Biochemist: A tyrosine among glutamates and hydrophobic side chains marks this site on TsaE, the ATPase subunit of the tRNA threonylcarbamoyltransferase complex from Candidatus Absconditabacteria.

The target sequence is MIINSPNEMKEKAHQIIQKKSKILLNGQLGAGKTQFVKGVANFLKIDESKIQSPTYSYMHEYEETLLHIDMYRLETPEDMIQKGILEKIEEYKWICIEWPKFQEYYQDNEFLSIDIRKLENEKRELIY

The starting 64-residue minibinder is MSRRRRRLRRRIRVVGRIIRFLEFYIDRYERSGDNSRESRDRLRRLRRLLRRYRRRYRRLLRQQ

Structure prediction before any mutation:
């Protein structure tokens, strides 16, 4: 699926989140993972300008509705418990995870894994 | 269904998933064959967490 603009990313996020509420986002820095999360926030009527990757805090909760996780700095399985991530995952319907780790455990049907690649001319490719 | 019973069921489900997560990674690391100090320390920490959550799970089931 080719995405030609930020508005198309938002529209695609709207379509996806209506079918799967828990998303794993794979892609390199700058690929558009956080832009996808902004699209999800827009669908949920959350001010998308407040969305930023929680790389150093591991997670942000937006209006008790959206859980946004960044696993880049997680090192061990016990971190998932000690940082409260596993408990929060069970509390939220709407979840976006950037840089997913320990995904072997999340192989059930609740999570959709999306790969985002940056292409030429500011285009993106979503693979899922 | 009462609010108290719904919250209890949710808590049991959450703790149960934490237990399954711990069991999954303990099993994975035990089977890896890595006998380093780091691996042994990691397993010790995970096993301690598992014992704690298993005790919590049993307490919650008694409240059902």
């Amino acid at each position: 699926m080719i995405i030609n603009s930020p508005n198309e990313m938002k529209e695609k996020a709207h379509q996806i989140i209506q079918k799967k509420s828990k998303i794993l986002l794979n892609g390199q820095l700058g690929a558009g993972k956080t832009q996808f999360v902004k699209g999800v926030a827009n669908f949920l009527k959350i001010d998308e300008s407040k969305i930023q990757s929680p790389t150093y805090s591991y997670m942000h909760e937006y209006e008790e509705t959206l859980l946004h996780i960044d696993m880049y700095r997680l090192e061990t399985p016990e971190d998932m418990i000690q940082k409260g991530i596993l408990e929060k995952i069970e509390e939220y319907k709407w979840i976006c995870i950037e840089w997913p780790k320990f995904q072997e455990y999340y192989q059930d049907n609740e999570f959709l894994s999306i790969d985002i690649r940056k292409l030429e001319n500011e285009k993106r490719e979503l693979i899922y | 269904m009462s609010r108290r019973r719904r919250r209890l069921r949710r808590r049991i489900r959450v703790v149960g998933r934490i237990i399954r997560f711990l069991e999954f990674y303990i099993d994975r690391y035990e089977r890896s064959g890595d006998n380093s100090r780091e691996s042994r320390d990691r397993l010790r920490r995970l096993r301690r967490l598992l014992r704690r959550y298993r005790r919590r799970y049993r307490r919650l089931l008694r409240q059902q």

Structural biologist: All the structures and binding outcomes here are computed, with no binder made or assayed. The binder's first helix lies across the target's Tyr105, Ile81 and Leu86, and its second passes target Glu78.

Biochemist: Would ordering tyrosine in place of both Arg20 and Phe24, on the first helix, give me a better binder?

Structural biologist: No, a far worse one is predicted. Position 20 loses its faint contact with target Tyr105, while Tyr24 rests against target Glu104 as phenylalanine does. Binder Arg13 also loses a salt bridge, but these changes hardly explain so large a drop.

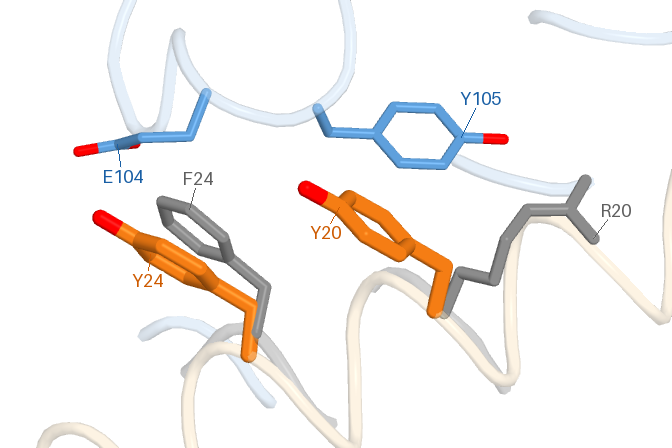
Tyrosines replacing Arg20 and Phe24 near Glu104 and Tyr105, with old side chains gray, new ones orange and target residues blue. Throughout, dashed lines are the polar contacts of just the one model drawn; only those that persist from model to model count as bonds in the text.

Biochemist: With methionine in place of Ile18, glutamine in place of Arg20 and isoleucine in place of Tyr25, does the binder become less sticky?

Structural biologist: Yes, less sticky in the prediction. Tyr25 packs against target Pro77 and Phe102 and hydrogen-bonds to Glu104 and the Phe102 backbone; isoleucine only meets Tyr105. Met18 misses target Ile81, and Gln20 finds no steady partner. Any of them could contribute.

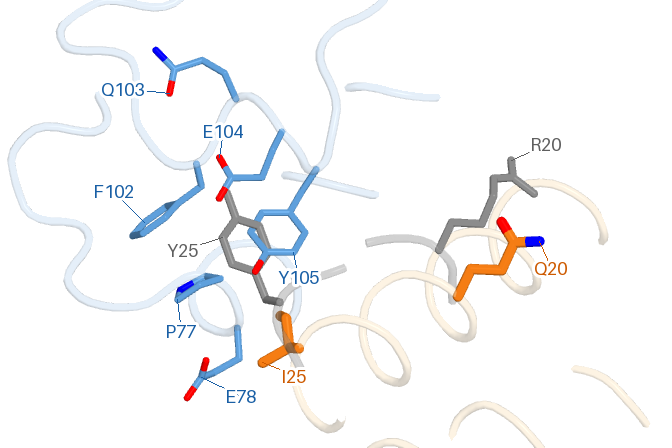
Isoleucine replacing Tyr25 and glutamine replacing Arg20, with target Pro77, Phe102, Glu104 and Tyr105.

Biochemist: What happens with isoleucine in place of Phe21, midway along that helix?

Structural biologist: Binding probably deteriorates sharply. The ring touches target Pro77, Met80, Ile81, Leu86 and Tyr105, whereas isoleucine reaches only Ile81 and Tyr105. A compact, branched side chain seems unable to span this hydrophobic patch.

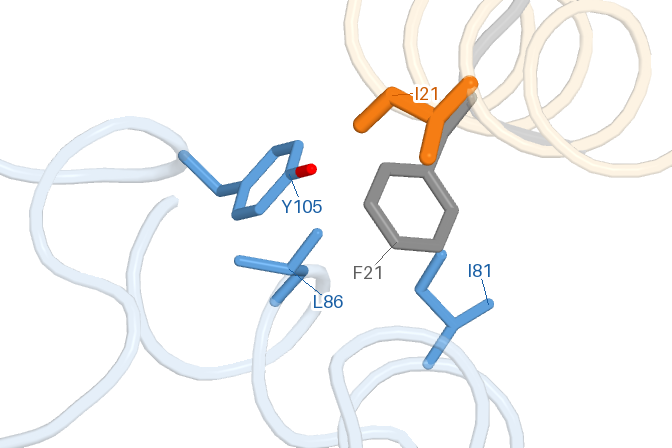
Isoleucine replacing Phe21 by target Ile81, Leu86 and Tyr105, with the old binder overlaid on the new pose.

Biochemist: Does serine in place of Arg42, on the second helix, improve binding, or is it a liability?

Structural biologist: It improves predicted binding. Arginine only grazes target Glu78, but serine hydrogen-bonds to it, so a short, well-placed donor apparently beats a long, flexible one. Binder Phe21 also gains contact with target Phe102. This variant becomes the parent sequence.

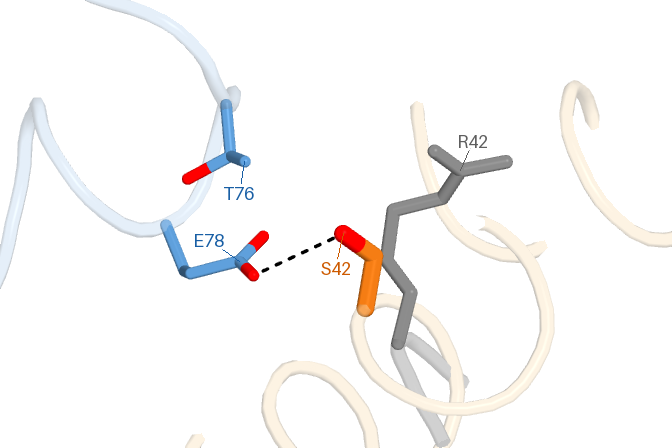
Serine replacing Arg42 near target Thr76 and Glu78.

Biochemist: Should I expect lysine in place of Arg17, phenylalanine in place of Ile18 and methionine in place of Tyr25 to leave binding intact?

Structural biologist: Expect it to change, much for the worse. In the parent sequence, Arg17 forms salt bridges with target Glu90 and Asp108, Ile18 sits against Ile81, Leu86 and Glu87, and Tyr25 bonds to Glu104. The variant has no reliable modelled pose, so I can't assign blame.

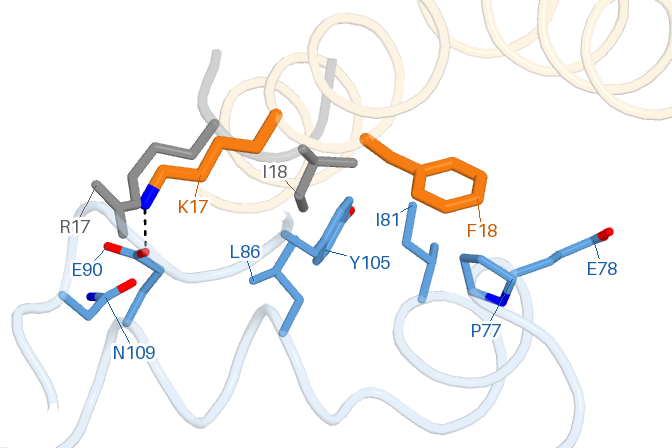
Phenylalanine replacing Ile18 and lysine replacing Arg17, with target Ile81, Leu86, Glu90 and Tyr105.

Biochemist: Would tyrosine in place of Arg17 give me a better binder?

Structural biologist: No, a worse one is predicted. The ring packs against target Leu86, Ile89, Glu90 and Tyr105, but the salt bridges vanish. Extra packing seems a poor exchange for a polar bond to Glu90.

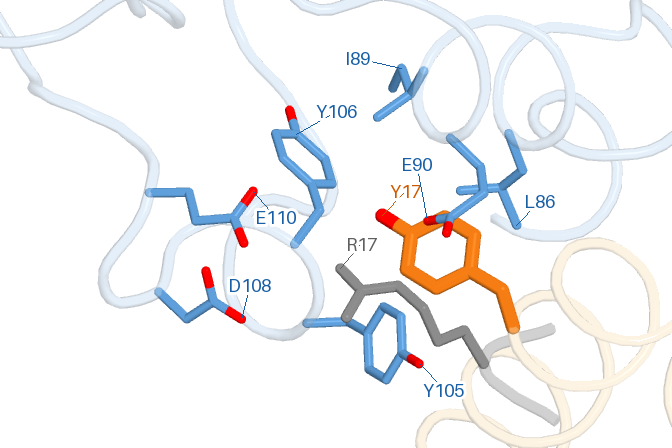
Tyrosine replacing Arg17 among target Leu86, Ile89, Glu90 and Tyr105.

Biochemist: With only tyrosine in place of Phe24, is the binder less sticky?

Structural biologist: No, it is computed to be about equally sticky. Either ring lies against target Glu104, and the hydroxyl adds no bond. This hints that Tyr20, or the pairing, causes the first variant's loss. The parent sequence keeps phenylalanine.

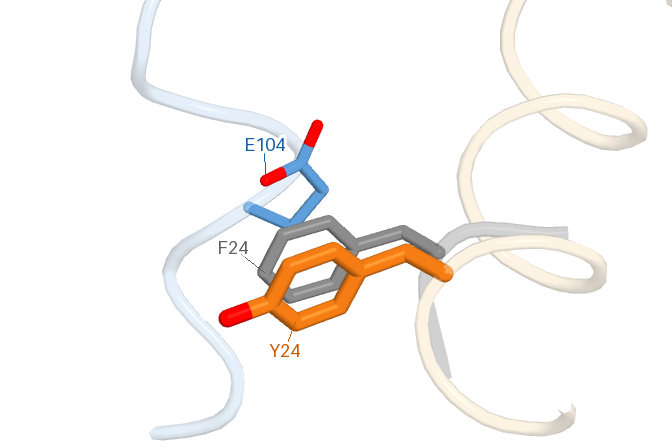
Tyrosine replacing Phe24 beside target Glu104.

Biochemist: What happens with lysine in place of Arg10, threonine in place of Val14 and isoleucine in place of Arg45?

Structural biologist: Binding probably improves. Lys10 hydrogen-bonds to the backbone of target Glu90, where arginine has no steady contact, and Thr14 packs against Glu90 as valine does. On the second helix, Ile45 still touches target Glu78 but gives up the salt bridge. The credit can't be divided, and all three enter the parent sequence.

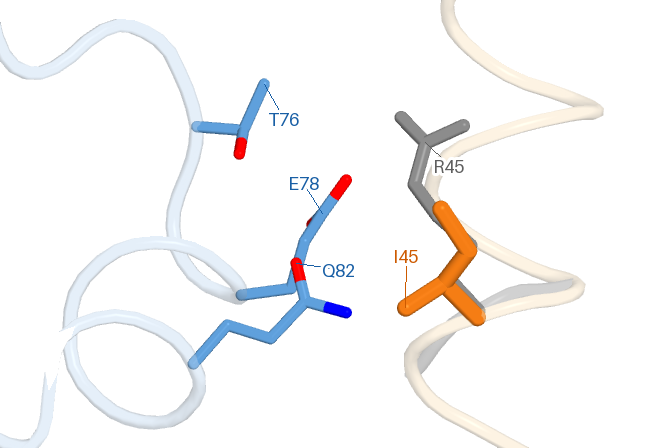
Isoleucine replacing Arg45 near target Thr76, Glu78 and Gln82.

Biochemist: Is leucine in place of Tyr25 a help or a liability?

Structural biologist: A serious liability, by prediction. Leucine touches only target Tyr105, abandoning Pro77, Phe102 and the hydrogen bond to Glu104. Neighboring binder residues lose packing too, suggesting that the ring and its hydroxyl help seat the helix.

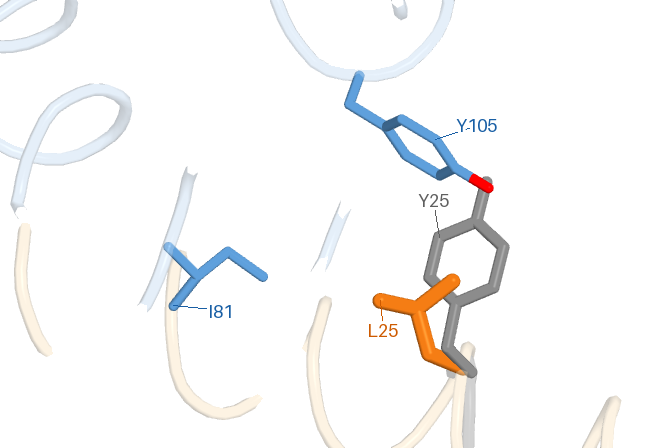
Leucine replacing Tyr25 near target Ile81 and Tyr105, with the old binder overlaid on the new pose.

Biochemist: Should binding stay intact with leucine in place of Phe21, lysine in place of Arg28 and leucine in place of Tyr29?

Structural biologist: No, expect a steep decline. Leu21 merely brushes target Leu86 and Tyr105, Lys28 loses the salt bridge to Glu104, and Leu29 leaves Pro77. That fits a need for the ring at 21, though all three may matter.

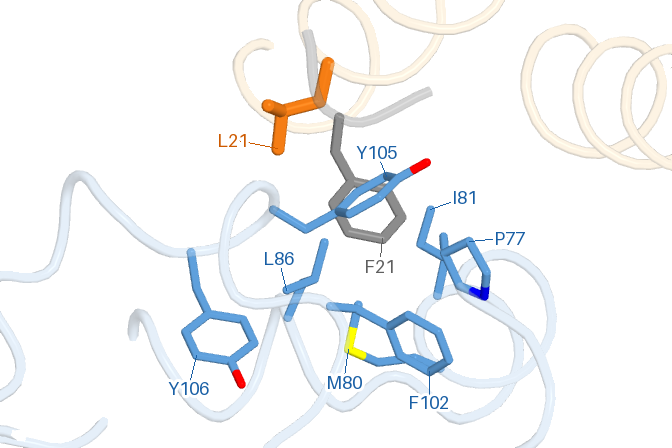
Leucine replacing Phe21 among target Pro77, Met80, Ile81, Leu86, Phe102 and Tyr105.

Biochemist: Would ordering asparagine in place of Arg17 get me a better binder?

Structural biologist: No, an equivalent one is predicted. A hydrogen bond to target Glu90 replaces the salt bridge, so a polar partner may suffice without the charge. Arginine stays.

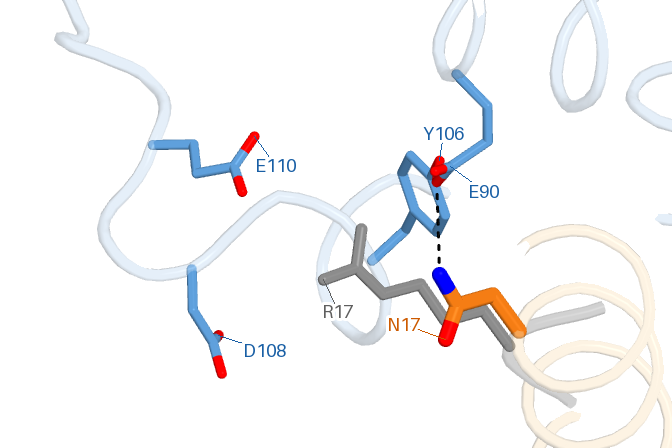
Asparagine replacing Arg17 near target Glu90, Asp108 and Glu110.

Biochemist: Do histidine in place of Ile18 and isoleucine in place of Phe21 make the binder less sticky?

Structural biologist: Yes, far less in the prediction, and no convincing pose emerges. Both original residues cover target Ile81 and Leu86. Ile21 is costly alone, so polar histidine's share is uncertain.

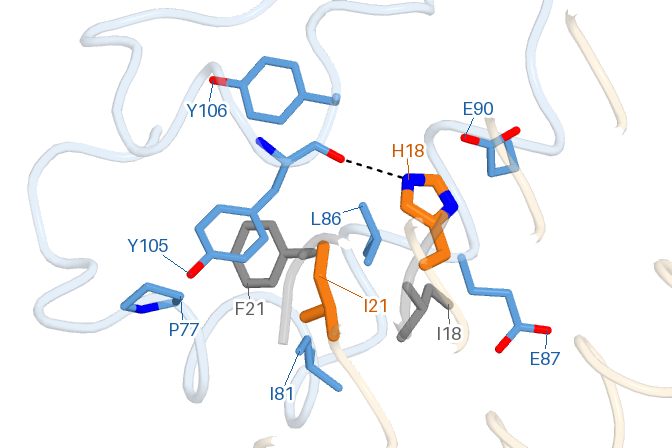
Histidine replacing Ile18 and isoleucine replacing Phe21, with target Ile81, Leu86 and Tyr105.

Biochemist: What happens with alanine in place of Leu22 and arginine in place of Asp41?

Structural biologist: Binding probably improves. Ala22 retains little of leucine's contact with target Ile81, while binder Leu49 gains packing against target Gln82. Position 41, on the second helix, has no steady partner either way. Added positive charge might suit this acidic surface, but the contacts don't settle the cause. Both replacements join the parent sequence.

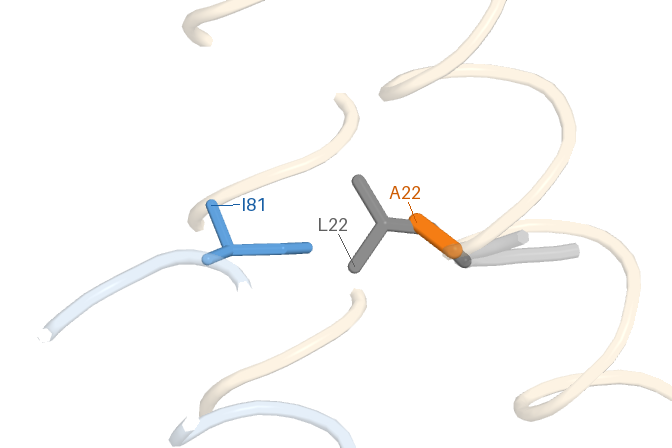
Alanine replacing Leu22 beside target Ile81.

Biochemist: Are valine in place of Thr14, methionine in place of Arg17 and leucine in place of Ile18 an improvement or a liability?

Structural biologist: A predicted liability. Val14 and Leu18 keep the same partners. Met17 packs against target Leu86 and Glu90 but cannot make arginine's salt bridges to Glu90 and Glu110. That echoes tyrosine at 17, although methionine's effect isn't isolated.

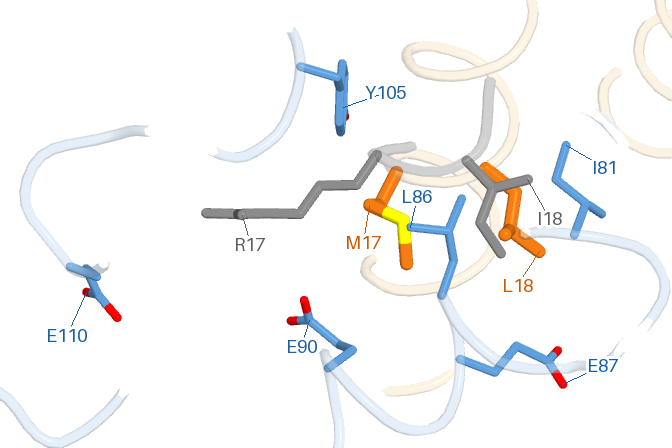
Methionine replacing Arg17 and leucine replacing Ile18, with target Ile81, Leu86, Glu90 and Glu110.

Biochemist: Should I expect tryptophan in place of Arg20 to change binding?

Structural biologist: Expect it to remain roughly intact. Arg20 here packs against and hydrogen-bonds to target Tyr105, while tryptophan makes no lasting contact. Those interactions seem dispensable, which leaves the first variant's loss unexplained. The parent sequence is unchanged.

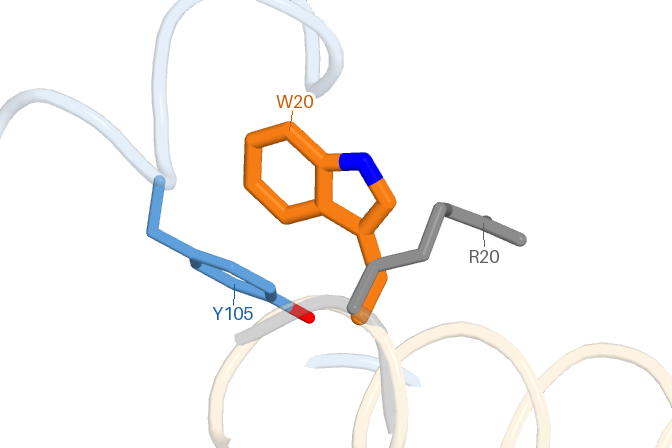
Tryptophan replacing Arg20 near target Tyr105.

Biochemist: Would glutamate in place of Lys10, methionine in place of Ile18 and alanine in place of Leu49 give a better binder?

Structural biologist: No, a much worse one is predicted, and the pose shifts. Lys10 lightly touches target Glu90 and Glu91; Glu10 pairs with target Lys22 but approaches the like-charged Glu110. Met18 loses target Ile81, Ala49 loses Gln82, and binder Arg17 parts from Glu90. Repulsion and thinner packing may both contribute.

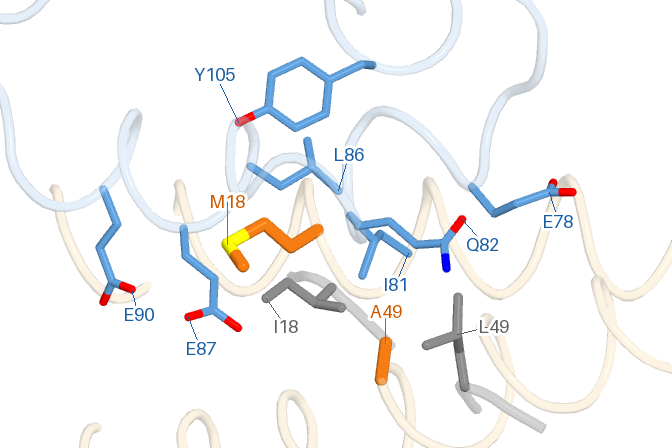
Methionine replacing Ile18 and alanine replacing Leu49, with target Ile81, Gln82, Leu86 and Glu87.

Biochemist: With glutamine in place of Phe21, does the binder become less sticky?

Structural biologist: Yes, markedly so in the prediction. Glutamine touches target Tyr105 and hydrogen-bonds to its backbone, but leaves the rest of the hydrophobic patch, and the binder shifts. A polar amide seems no substitute for the broad ring.

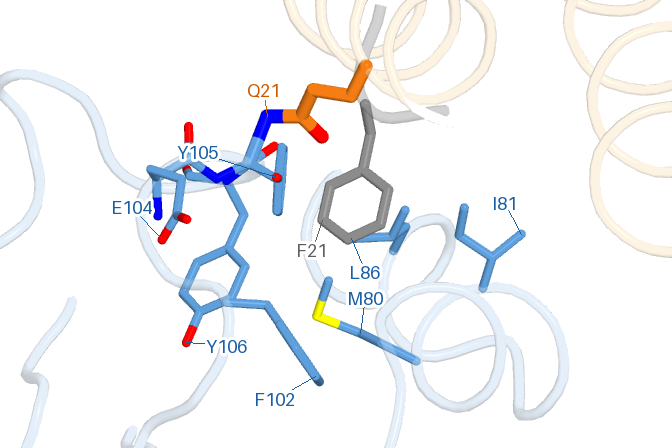
Glutamine replacing Phe21 near target Met80, Ile81, Leu86, Phe102 and Tyr105.

Biochemist: What happens with arginine in place of Lys10 and glutamate in place of Leu46?

Structural biologist: Binding probably deteriorates badly, with no trustworthy pose. Leu46, on the second helix, rests against target Glu78, so glutamate could repel it. Arg10 is already present in the starting design, making Glu46 the likelier, though unproven, cause.

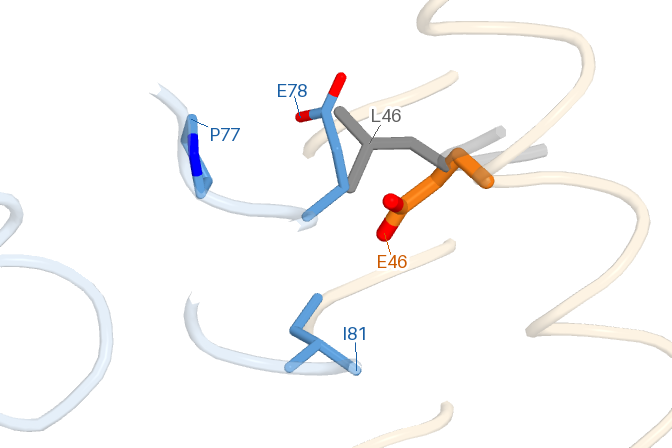
Glutamate replacing Leu46 near target Pro77, Glu78 and Ile81.

Biochemist: Which design comes out best overall?

Structural biologist: The one carrying Lys10, Thr14, Ala22, Arg41, Ser42 and Ile45. It has a confidently modelled interface and is predicted to bind far better than the start.

Its sequence is MSRRRRRLRKRIRTVGRIIRFAEFYIDRYERSGDNSRESRRSLRILRRLLRRYRRRYRRLLRQQ

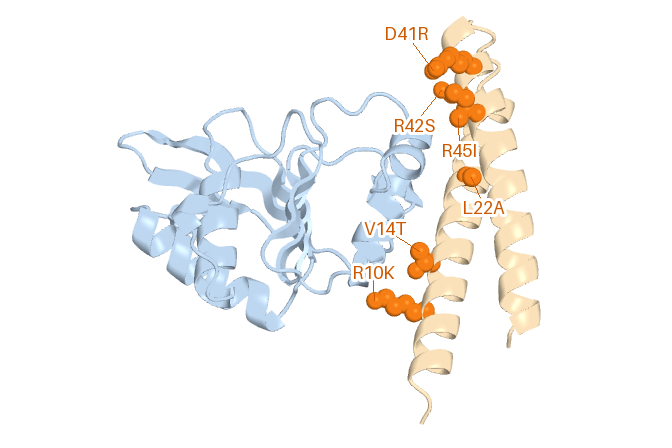
The final complex, with the target pale blue, the binder pale orange and side chains that differ from the start as orange spheres.

Biochemist: So what does this target want from a binder?

Structural biologist: The predictions favor an aromatic center: phenylalanine at binder position 21 spanning the hydrophobic patch, and tyrosine at 25 packing against target Pro77 and Phe102 while bonding to Glu104. Isoleucine at 18 looks suited to target Ile81 and Leu86, although its replacements all come with other changes.

Around that center, they favor arginine or asparagine at 17 for target Glu90, serine at 42 for Glu78, and, less certainly, leucines at 46 and 49. Position 24 accepts phenylalanine or tyrosine, and 20 tolerates tryptophan. They argue against giving up the ring at 21 or 25, against trading the Glu90 bond for packing at 17 and, tentatively, against acidic side chains at 10 or 46, near the target's glutamates.